# A helical minibinder on an aromatic face of a bacterial toxin

The binder covers a surface of several β-strands and their neighbouring loops, where aromatic and aliphatic side chains lie among a few polar ones. The surface belongs to a toxin from Gammaproteobacteria, possibly a single domain of it. All structures and binding effects here come from calculation rather than experiment.

Target sequence: MEGDGNDQLIAASFSKFSLLNGNTGNDIIILGGYQNHFKGGNGIDSFLINNNVIDCYIDDISQEDNIVLGDIDWNKLWFERSGYDLKISHIRFPQNTGEQATFEHIGSTTFTDYFNGNQAKIVYRND

Starting binder: QSLINQLIELYIKFLSKGGKSKSTQYEFEKKAYKFPPDSEEFKQYLIELDALIDKIIEEEENQ

Co-folded model of the target and the binder:
């Protein structure tokens, strides 16, 4: 469990089935890994989606938060609604050469209840 | 780019108002990337897309 204050939480690309919580404060949460659940907690939090995301969930998105899309081509993104949830999907490429480097994979991030009064701002950044 | 951010805002606006039509949602998203994102064609497409979204929203409000 991460401490209080303005934190920077980084999920490693190998993280699985974990819950990461920013608690209080305005946190920067760099998403990643497989089947990870994230909570920003109180405060204004930023959730950064990048190529390392395989399957992530944000359980407590709020309208004051930010969702930041970076390190992903804009034409390899798409957005879906399921009930009140927002799902942001992207085509991910392995960053290093290997057996997996020849396959396109789909990464996804689900923001629970996004459309139920929790519409955080989405910002695309092209670094 | 700011135009890409405007496109994303339109996608979210559509999903928030027109979540009942899956085929229209995919048509929106797939057509957007046929144009370079800093082009006049992209900008014109955003104008047309915004008008289409407004039409869908108005029809739903009249039901």
């Amino acid at each position: 469990m991460e401490g209080d204050g303005n934190d920077q939480l980084i999920a490693a690309s190998f993280s699985k089935f974990s819950l990461l919580n920013g608690n209080t404060g305005n946190d920067i949460i760099i998403l990643g890994g497989y089947q990870n659940h994230f909570k920003g907690g109180n405060g204004i939090d930023s959730f950064l989606i990048n190529n390392n995301v395989i399957d992530c969930y944000i359980d407590d998105i709020s309208q004051e938060d930010n969702i930041v899309l970076g390190d992903i081509d804009w034409n390899k993104l798409w957005f879906e609604r399921s009930g009140y949830d927002l799902k942001i999907s992207h085509i991910r490429f392995p960053q290093n050469t290997g057996e997996q480097a020849t396959f396109e994979h789909i990464g996804s991030t689900t923001f629970t209840d996004y459309f139920n009064g929790n519409q955080a701002k989405i910002v695309y950044r092209n670094d | 780019q700011s135009l890409i951010n405007q496109l994303i805002e339109l996608y979210i606006k559509f999903l928030s108002k027109g979540g009942k039509s899956k085929s229209t949602q995919y048509e929106f998203e797939k057509k957007a990337y046929k144009f370079p994102p800093d082009s006049e064609e992209f900008k014109q497409y955003l104008i047309e897309l915004d008008a289409l979204i407004d039409k869908i929203i108005e029809e739903e409000e009249n039901q």

The binder has 63 residues, and every residue cited with a higher number is the target's. Each mutant is made from, and compared with, the working design, the best found up to that point.

## Phe79, Arg81 and their neighbours

The first mutant has phenylalanine in place of Leu15 and aspartate in place of Tyr26. Leu15 lies against the target's Phe79, Glu80, Arg81 and Phe115, while Tyr26 has no stable partner. The pair is predicted to be severely damaging. No reliable bound arrangement emerges, perhaps because the ring cannot fit the leucine's site.

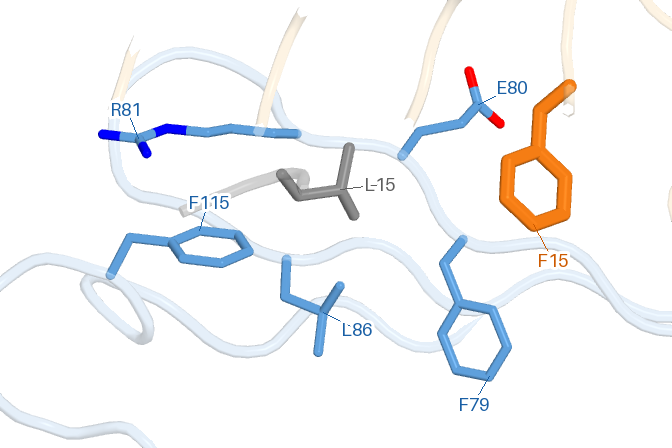
Phenylalanine in place of Leu15, overlaid on the earlier pose near Phe79, Arg81 and Phe115, with the old side chain gray, the new orange and target residues blue. Throughout, dashed lines are the polar contacts of just the one model drawn; the text goes by what most predictions agree on, which may be fewer bonds.

Next come alanine in place of Ser16, which touches Phe115 and hydrogen-bonds through its backbone to Arg81, and methionine in place of Glu29, which grazes Trp78. The calculation favors this mutant, and it becomes the working design. Ala16 keeps both contacts, Met29 settles on Trp78, and Tyr33 gains a hydrogen bond to the Leu77 backbone. Better helix formation and added nonpolar contact may both contribute.

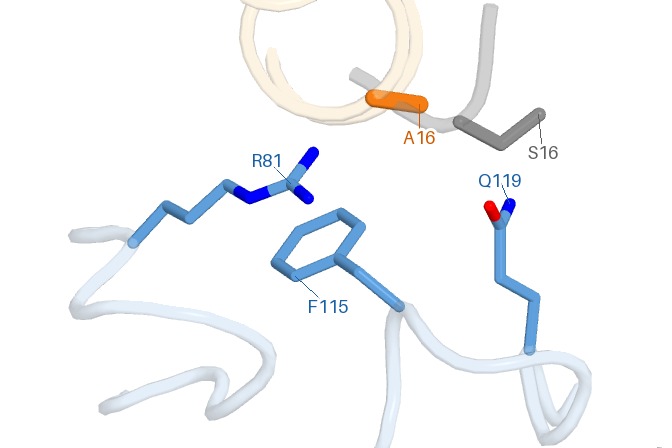
Alanine in place of Ser16, with Arg81, Phe115 and Gln119.

Another mutant combines proline in place of Lys22, leucine in place of Gln25 and lysine in place of Ala51. Lys22 brushes Glu80, Gln25 touches Trp78 and bonds to the Phe79 backbone, and Ala51 has no lasting contact. The changes are predicted to be tolerated, with no gain, and are not kept. None of the new residues engages the target, so the glutamine's bond seems dispensable.

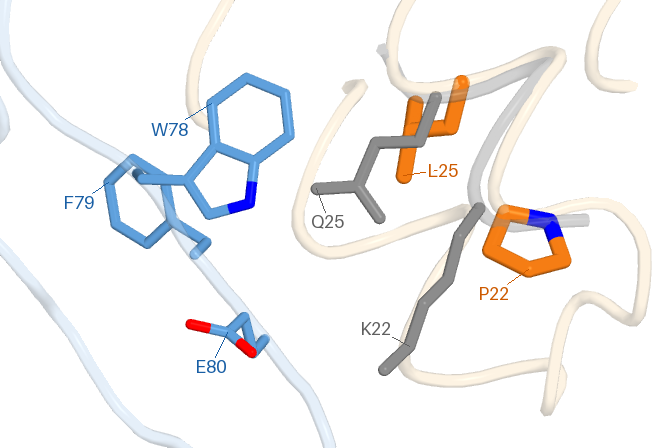
Leucine in place of Gln25 and proline in place of Lys22, with Trp78, Phe79 and Glu80.

## Around Trp74 and Asn75

Leu7 rests on the target's Trp74, which Ala32 and Phe35 only skim. Proline, isoleucine and methionine in their respective places are predicted to impair binding greatly. Pro7 and Ile32 touch Trp74, but Tyr33 loses Asn75 and Leu77. Proline, lacking an amide hydrogen, probably disturbs the first helix.

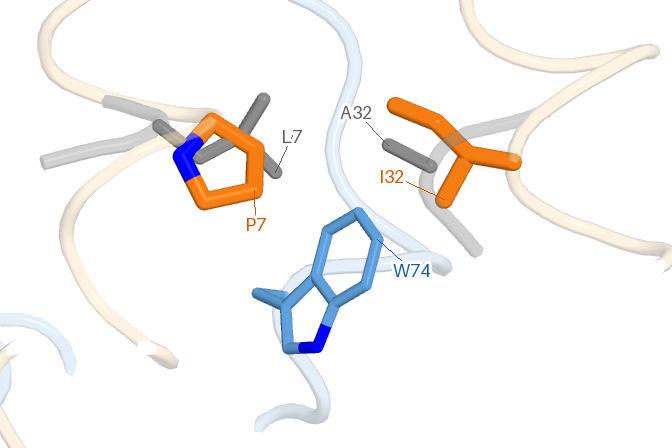
Proline in place of Leu7 and isoleucine in place of Ala32, with Trp74.

Asparagine in place of Tyr11, which lies on Phe79, is paired with glutamate in place of Ala32, at the edge of Trp74. The calculation disfavors the result. Asn11 still reaches Phe79, Glu32 finds no partner, and Tyr33 again loses Asn75 and Leu77. Polar groups may suit these aromatic surroundings poorly.

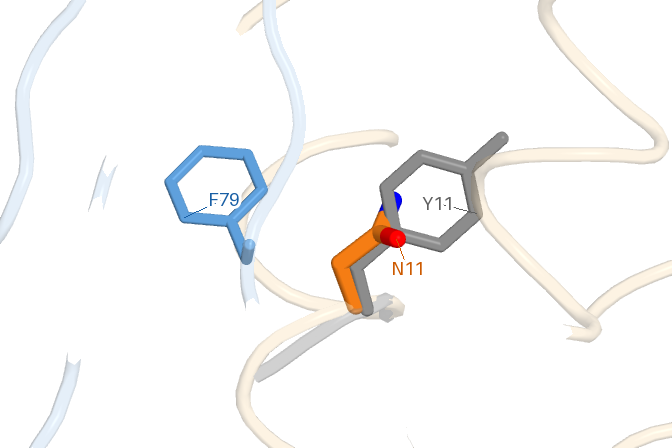
Asparagine in place of Tyr11, with Phe79.

Proline in place of Lys22, near Glu80, and leucine in place of Gln25, on Trp78 and Phe79, now return with glutamate in place of Tyr33, which contacts Trp74, Asn75 and Leu77. This combination is predicted to be advantageous, and all three changes are carried forward. Glu33 stays on Trp74 and hydrogen-bonds to Asn75, Leu25 touches Phe79, and Met29 moves from Trp78 to Trp74 and Asn75. Since the other two changes brought no gain alongside Lys51, the glutamate is the likeliest contributor.

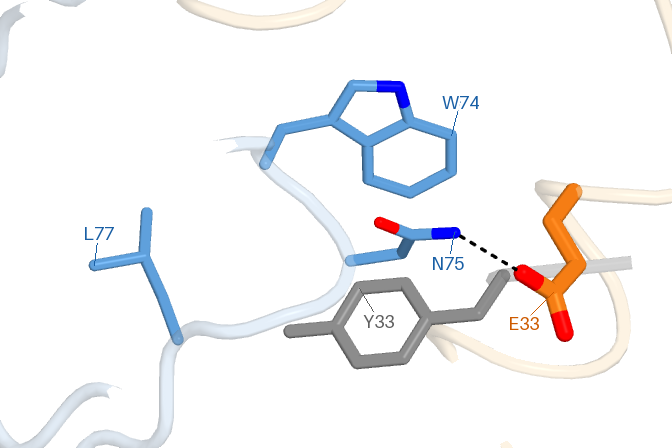
Glutamate in place of Tyr33, with Trp74, Asn75 and Leu77.

The following mutant carries phenylalanine in place of Leu7, on Trp74, with asparagine in place of Glu9 and lysine in place of Gln44, neither a steady contact. Binding is predicted to be impaired. Phe7 keeps Trp74 and Asn9 grazes Ile122, but Ile8 loses Ile122 and Phe42 loses Trp74. The larger ring may displace its neighbours.

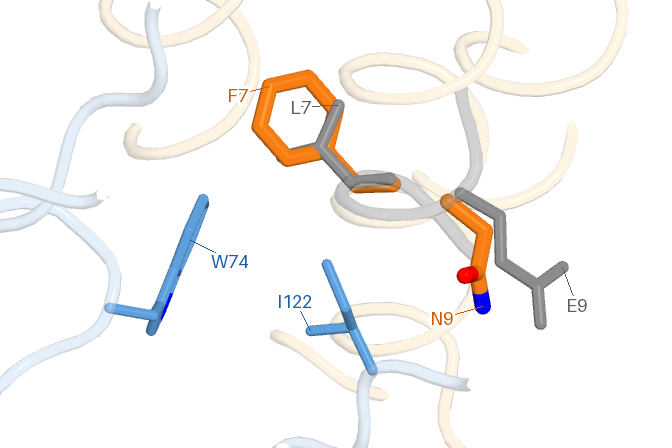
Phenylalanine in place of Leu7 and asparagine in place of Glu9, with Trp74 and Ile122.

Glu33 and Phe42 both touch Trp74, and the glutamate also bonds to Asn75. Phenylalanine in place of Glu33 with tryptophan in place of Phe42 is strongly disfavored by the calculation. Both rings reach Trp74, but the Asn75 bond disappears and Ile8 leaves Tyr124. Crowding around Trp74 is a plausible cause.

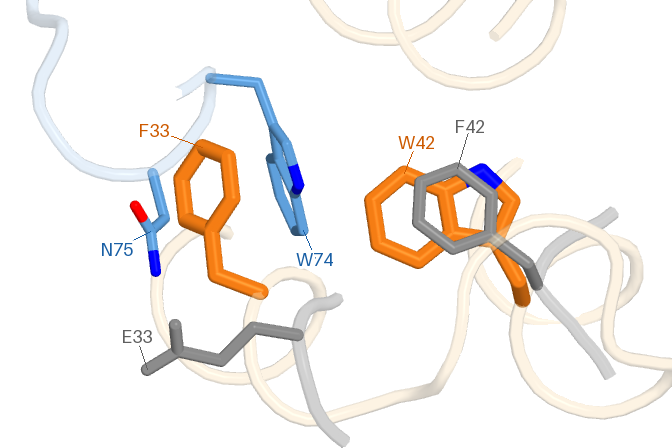
Phenylalanine in place of Glu33 and tryptophan in place of Phe42, with Trp74 and Asn75.

Lysine in place of Leu7, on Trp74, comes with leucine in place of Tyr26, which has no stable partner. The prediction is that this is damaging. Although Leu26 finds Trp78, Lys7 scarcely reaches Trp74 and Met29 loses it, suggesting that the tryptophan is less well covered.

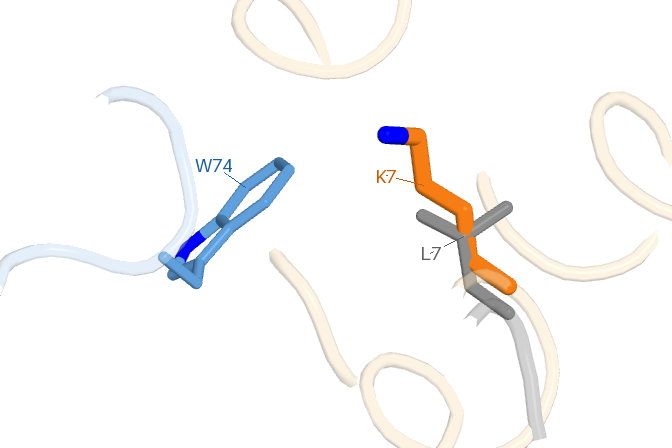
Lysine in place of Leu7, with Trp74.

## The first helix along Phe79, Phe115 and Ile122

The next mutant has asparagine in place of Glu9, isoleucine in place of Tyr11 and tyrosine in place of Phe14. Only Tyr11 has a steady target contact, with Phe79. The set is predicted to improve binding and enters the working design. Ile11 keeps Phe79, Asn9 grazes Ile122, and Tyr14 stays clear of the target. Asn5 gains a hydrogen bond to the Ile122 backbone and Ile12 regains Tyr114. The helix may seat better, though no single change can be credited.

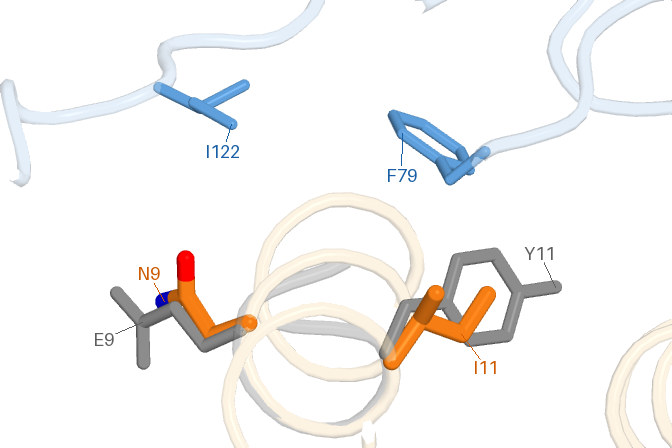
Isoleucine in place of Tyr11 and asparagine in place of Glu9, with Phe79 and Ile122.

Ile4 touches Trp74 and Tyr124, Ala16 meets Arg81 and Phe115, and Met29 lies on Trp74. Phenylalanine, isoleucine and valine in their respective places are predicted to be highly damaging. Phe4 keeps its partners, Ile16 extends to Gln119, Val29 trades Trp74 for Asn75, and Ile12 loses Tyr114. A branched residue at 16 may prop up the helix's end.

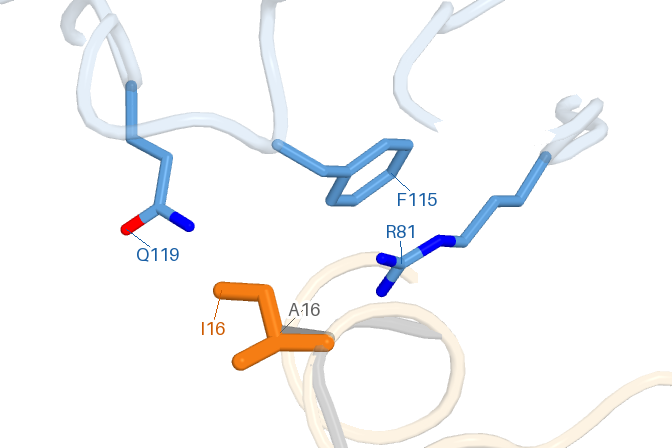
Isoleucine in place of Ala16, with Arg81, Phe115 and Gln119, the earlier binder overlaid on the new pose.

Threonine in place of Ile8, which lies against Phe79, Ile122 and Tyr124, accompanies lysine in place of Ala32, now on Trp74. The calculation strongly disfavors them. Thr8 hydrogen-bonds to Tyr124 and Lys32 touches Trp74, but Asn5 loses its Ile122 bond, Ile12 loses Tyr114 and Met29 loses Trp74. The new bond apparently cannot make up for the disturbed packing.

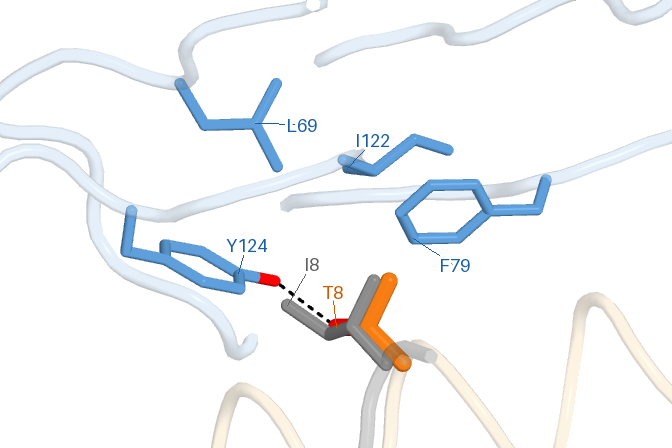
Threonine in place of Ile8, with Phe79, Ile122 and Tyr124.

A further mutant has arginine in place of Ile12, valine in place of Ala16 and glutamine in place of Leu25. Ile12 contacts Leu86, Tyr114 and Ile122, Ala16 meets Arg81 and Phe115, and Leu25 skims Phe79. Binding is predicted to be greatly impaired. Arg12 bonds to Gln119 and Gln25 to the Phe79 backbone, but position 12 loses Leu86 and Val16 lacks the Arg81 bond. A charge in this nonpolar site is probably costly.

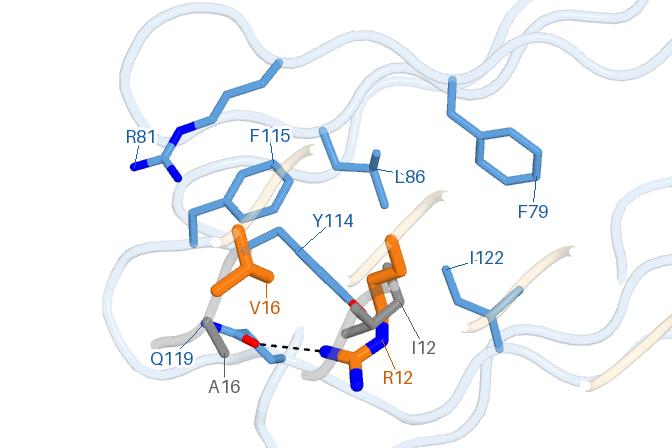
Arginine in place of Ile12 and valine in place of Ala16, with Arg81, Leu86, Tyr114, Phe115 and Gln119.

Tyrosine in place of Ile4, on Trp74 and Tyr124, joins serine in place of Glu33, on Trp74 and Asn75. These are predicted to be tolerated but offer no advantage, so the working design stands. Tyr4 keeps both partners and Ser33 keeps only Trp74. Both positions seem to allow some variety.

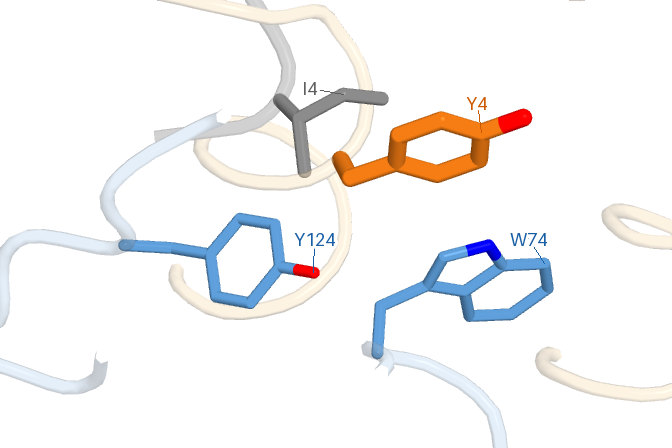
Tyrosine in place of Ile4, with Trp74 and Tyr124.

Next are histidine in place of Ile8, glutamate in place of Ala16 and tyrosine in place of Leu25. Ile8 spans Phe79, Ile122 and Tyr124, Ala16 adjoins Arg81 and Phe115, and Leu25 brushes Phe79. This mutant is disfavored by the calculation. Glu16 keeps the alanine's contacts and Tyr25 reaches Trp78 and the Phe79 backbone, but His8 loses Ile122. A flat, polar ring may fill this site less well.

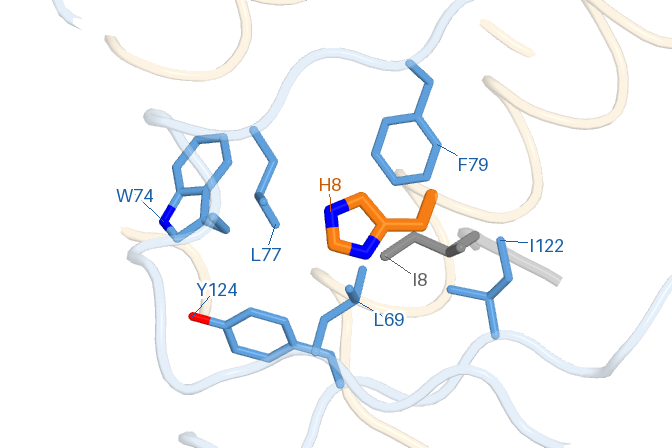
Histidine in place of Ile8, with Phe79, Ile122 and Tyr124.

Leu7 covers Trp74, Ile12 meets Leu86, Tyr114 and Ile122, and Leu15 lies along Phe79 to Arg81 and Phe115. Tryptophan in place of both Leu7 and Ile12, with tyrosine in place of Leu15, is predicted to be severely damaging. The calculation finds no convincing complex, probably because the rings overfill the helix's contact face.

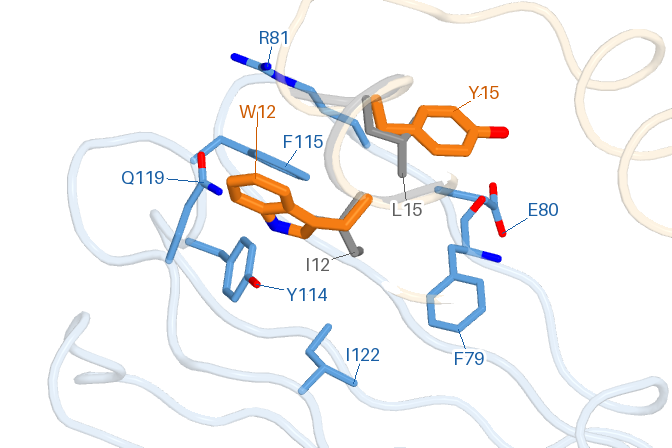
Tyrosine in place of Leu15 and tryptophan in place of Ile12, overlaid on the earlier pose near Phe79, Arg81, Tyr114 and Ile122.

Valine in place of Ile8, amid Phe79, Ile122 and Tyr124, is combined with lysine in place of Ala32, on Trp74. A large impairment of binding is predicted. Val8 falls short of Tyr124, and Asn5, Ile12 and Met29 lose the same contacts as in the Thr8 mutant. The shared lysine, the shorter residue at 8, or both could be responsible.

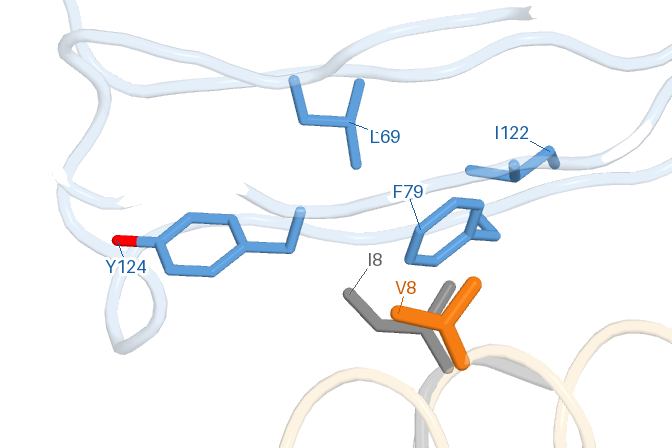
Valine in place of Ile8, with Leu69, Phe79, Ile122 and Tyr124.

Valine in place of Ile8 also appears with methionine in place of both Ala16, beside Arg81 and Phe115, and Glu33, beside Trp74 and Asn75. The calculation disfavors this mutant, though less severely. The methionines keep those contacts and Met16 adds Gln119, while Val8 again misses Tyr124 and Asn5 loses its Ile122 bond. These recurring losses suggest that isoleucine's extra carbon matters, and the milder outcome hints that Lys32 carries its own cost.

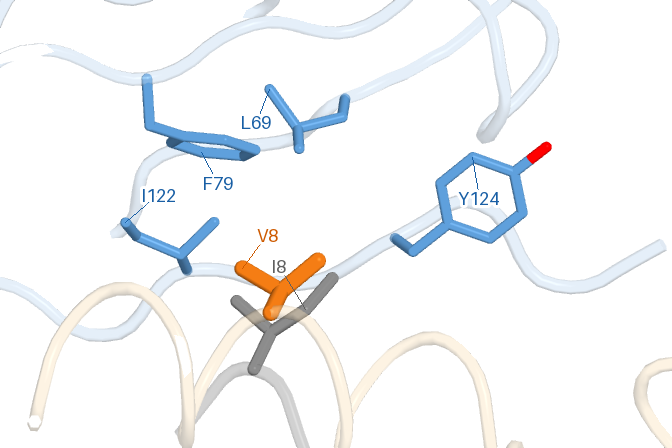
Valine in place of Ile8 in the mutant with Met16 and Met33, with Phe79, Ile122 and Tyr124.

## The interface as a whole

The best design carries Asn9, Ile11, Tyr14, Ala16, Pro22, Leu25, Met29 and Glu33. It is predicted to bind far better than the starting design, and its interface is modelled with confidence.

Final binder: QSLINQLINLIIKYLAKGGKSPSTLYEFMKKAEKFPPDSEEFKQYLIELDALIDKIIEEEENQ

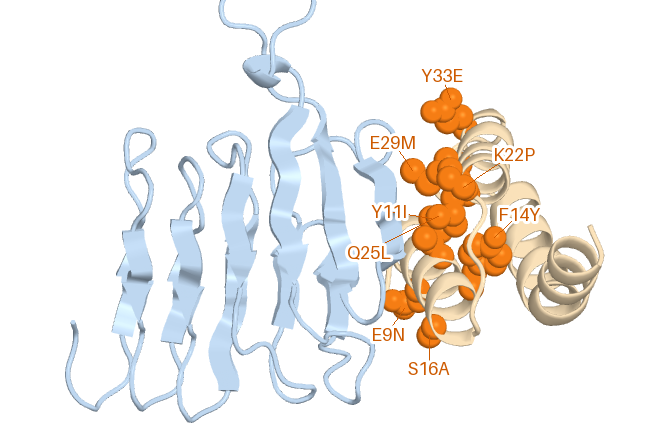
The final complex, with the target pale blue, the binder pale orange and side chains differing from the start as orange spheres.

Because changes always came in groups, preferences at single positions remain inferences. The predictions favor a first helix with medium-sized aliphatic side chains: Leu7 on the target's Trp74, Ile8 among Phe79, Ile122 and Tyr124, Ile11 on Phe79, Ile12 against Leu86, Tyr114 and Ile122, and Leu15 between Phe79 and Phe115. Asn5 bonds to the target backbone at Ile122 and Tyr124, and the binder backbone at 15 and 16 bonds to Arg81. Position 4 can accept isoleucine or tyrosine.

On the second helix, the predictions favor methionine at 29 and alanine at 32 against Trp74, with a polar residue such as glutamate at 33 near Asn75. They disfavor proline at 7, large rings at 7, 12 and 15, charge at 7, 12 and 32, shorter or polar residues at 8, and side chains larger than alanine or serine at 16.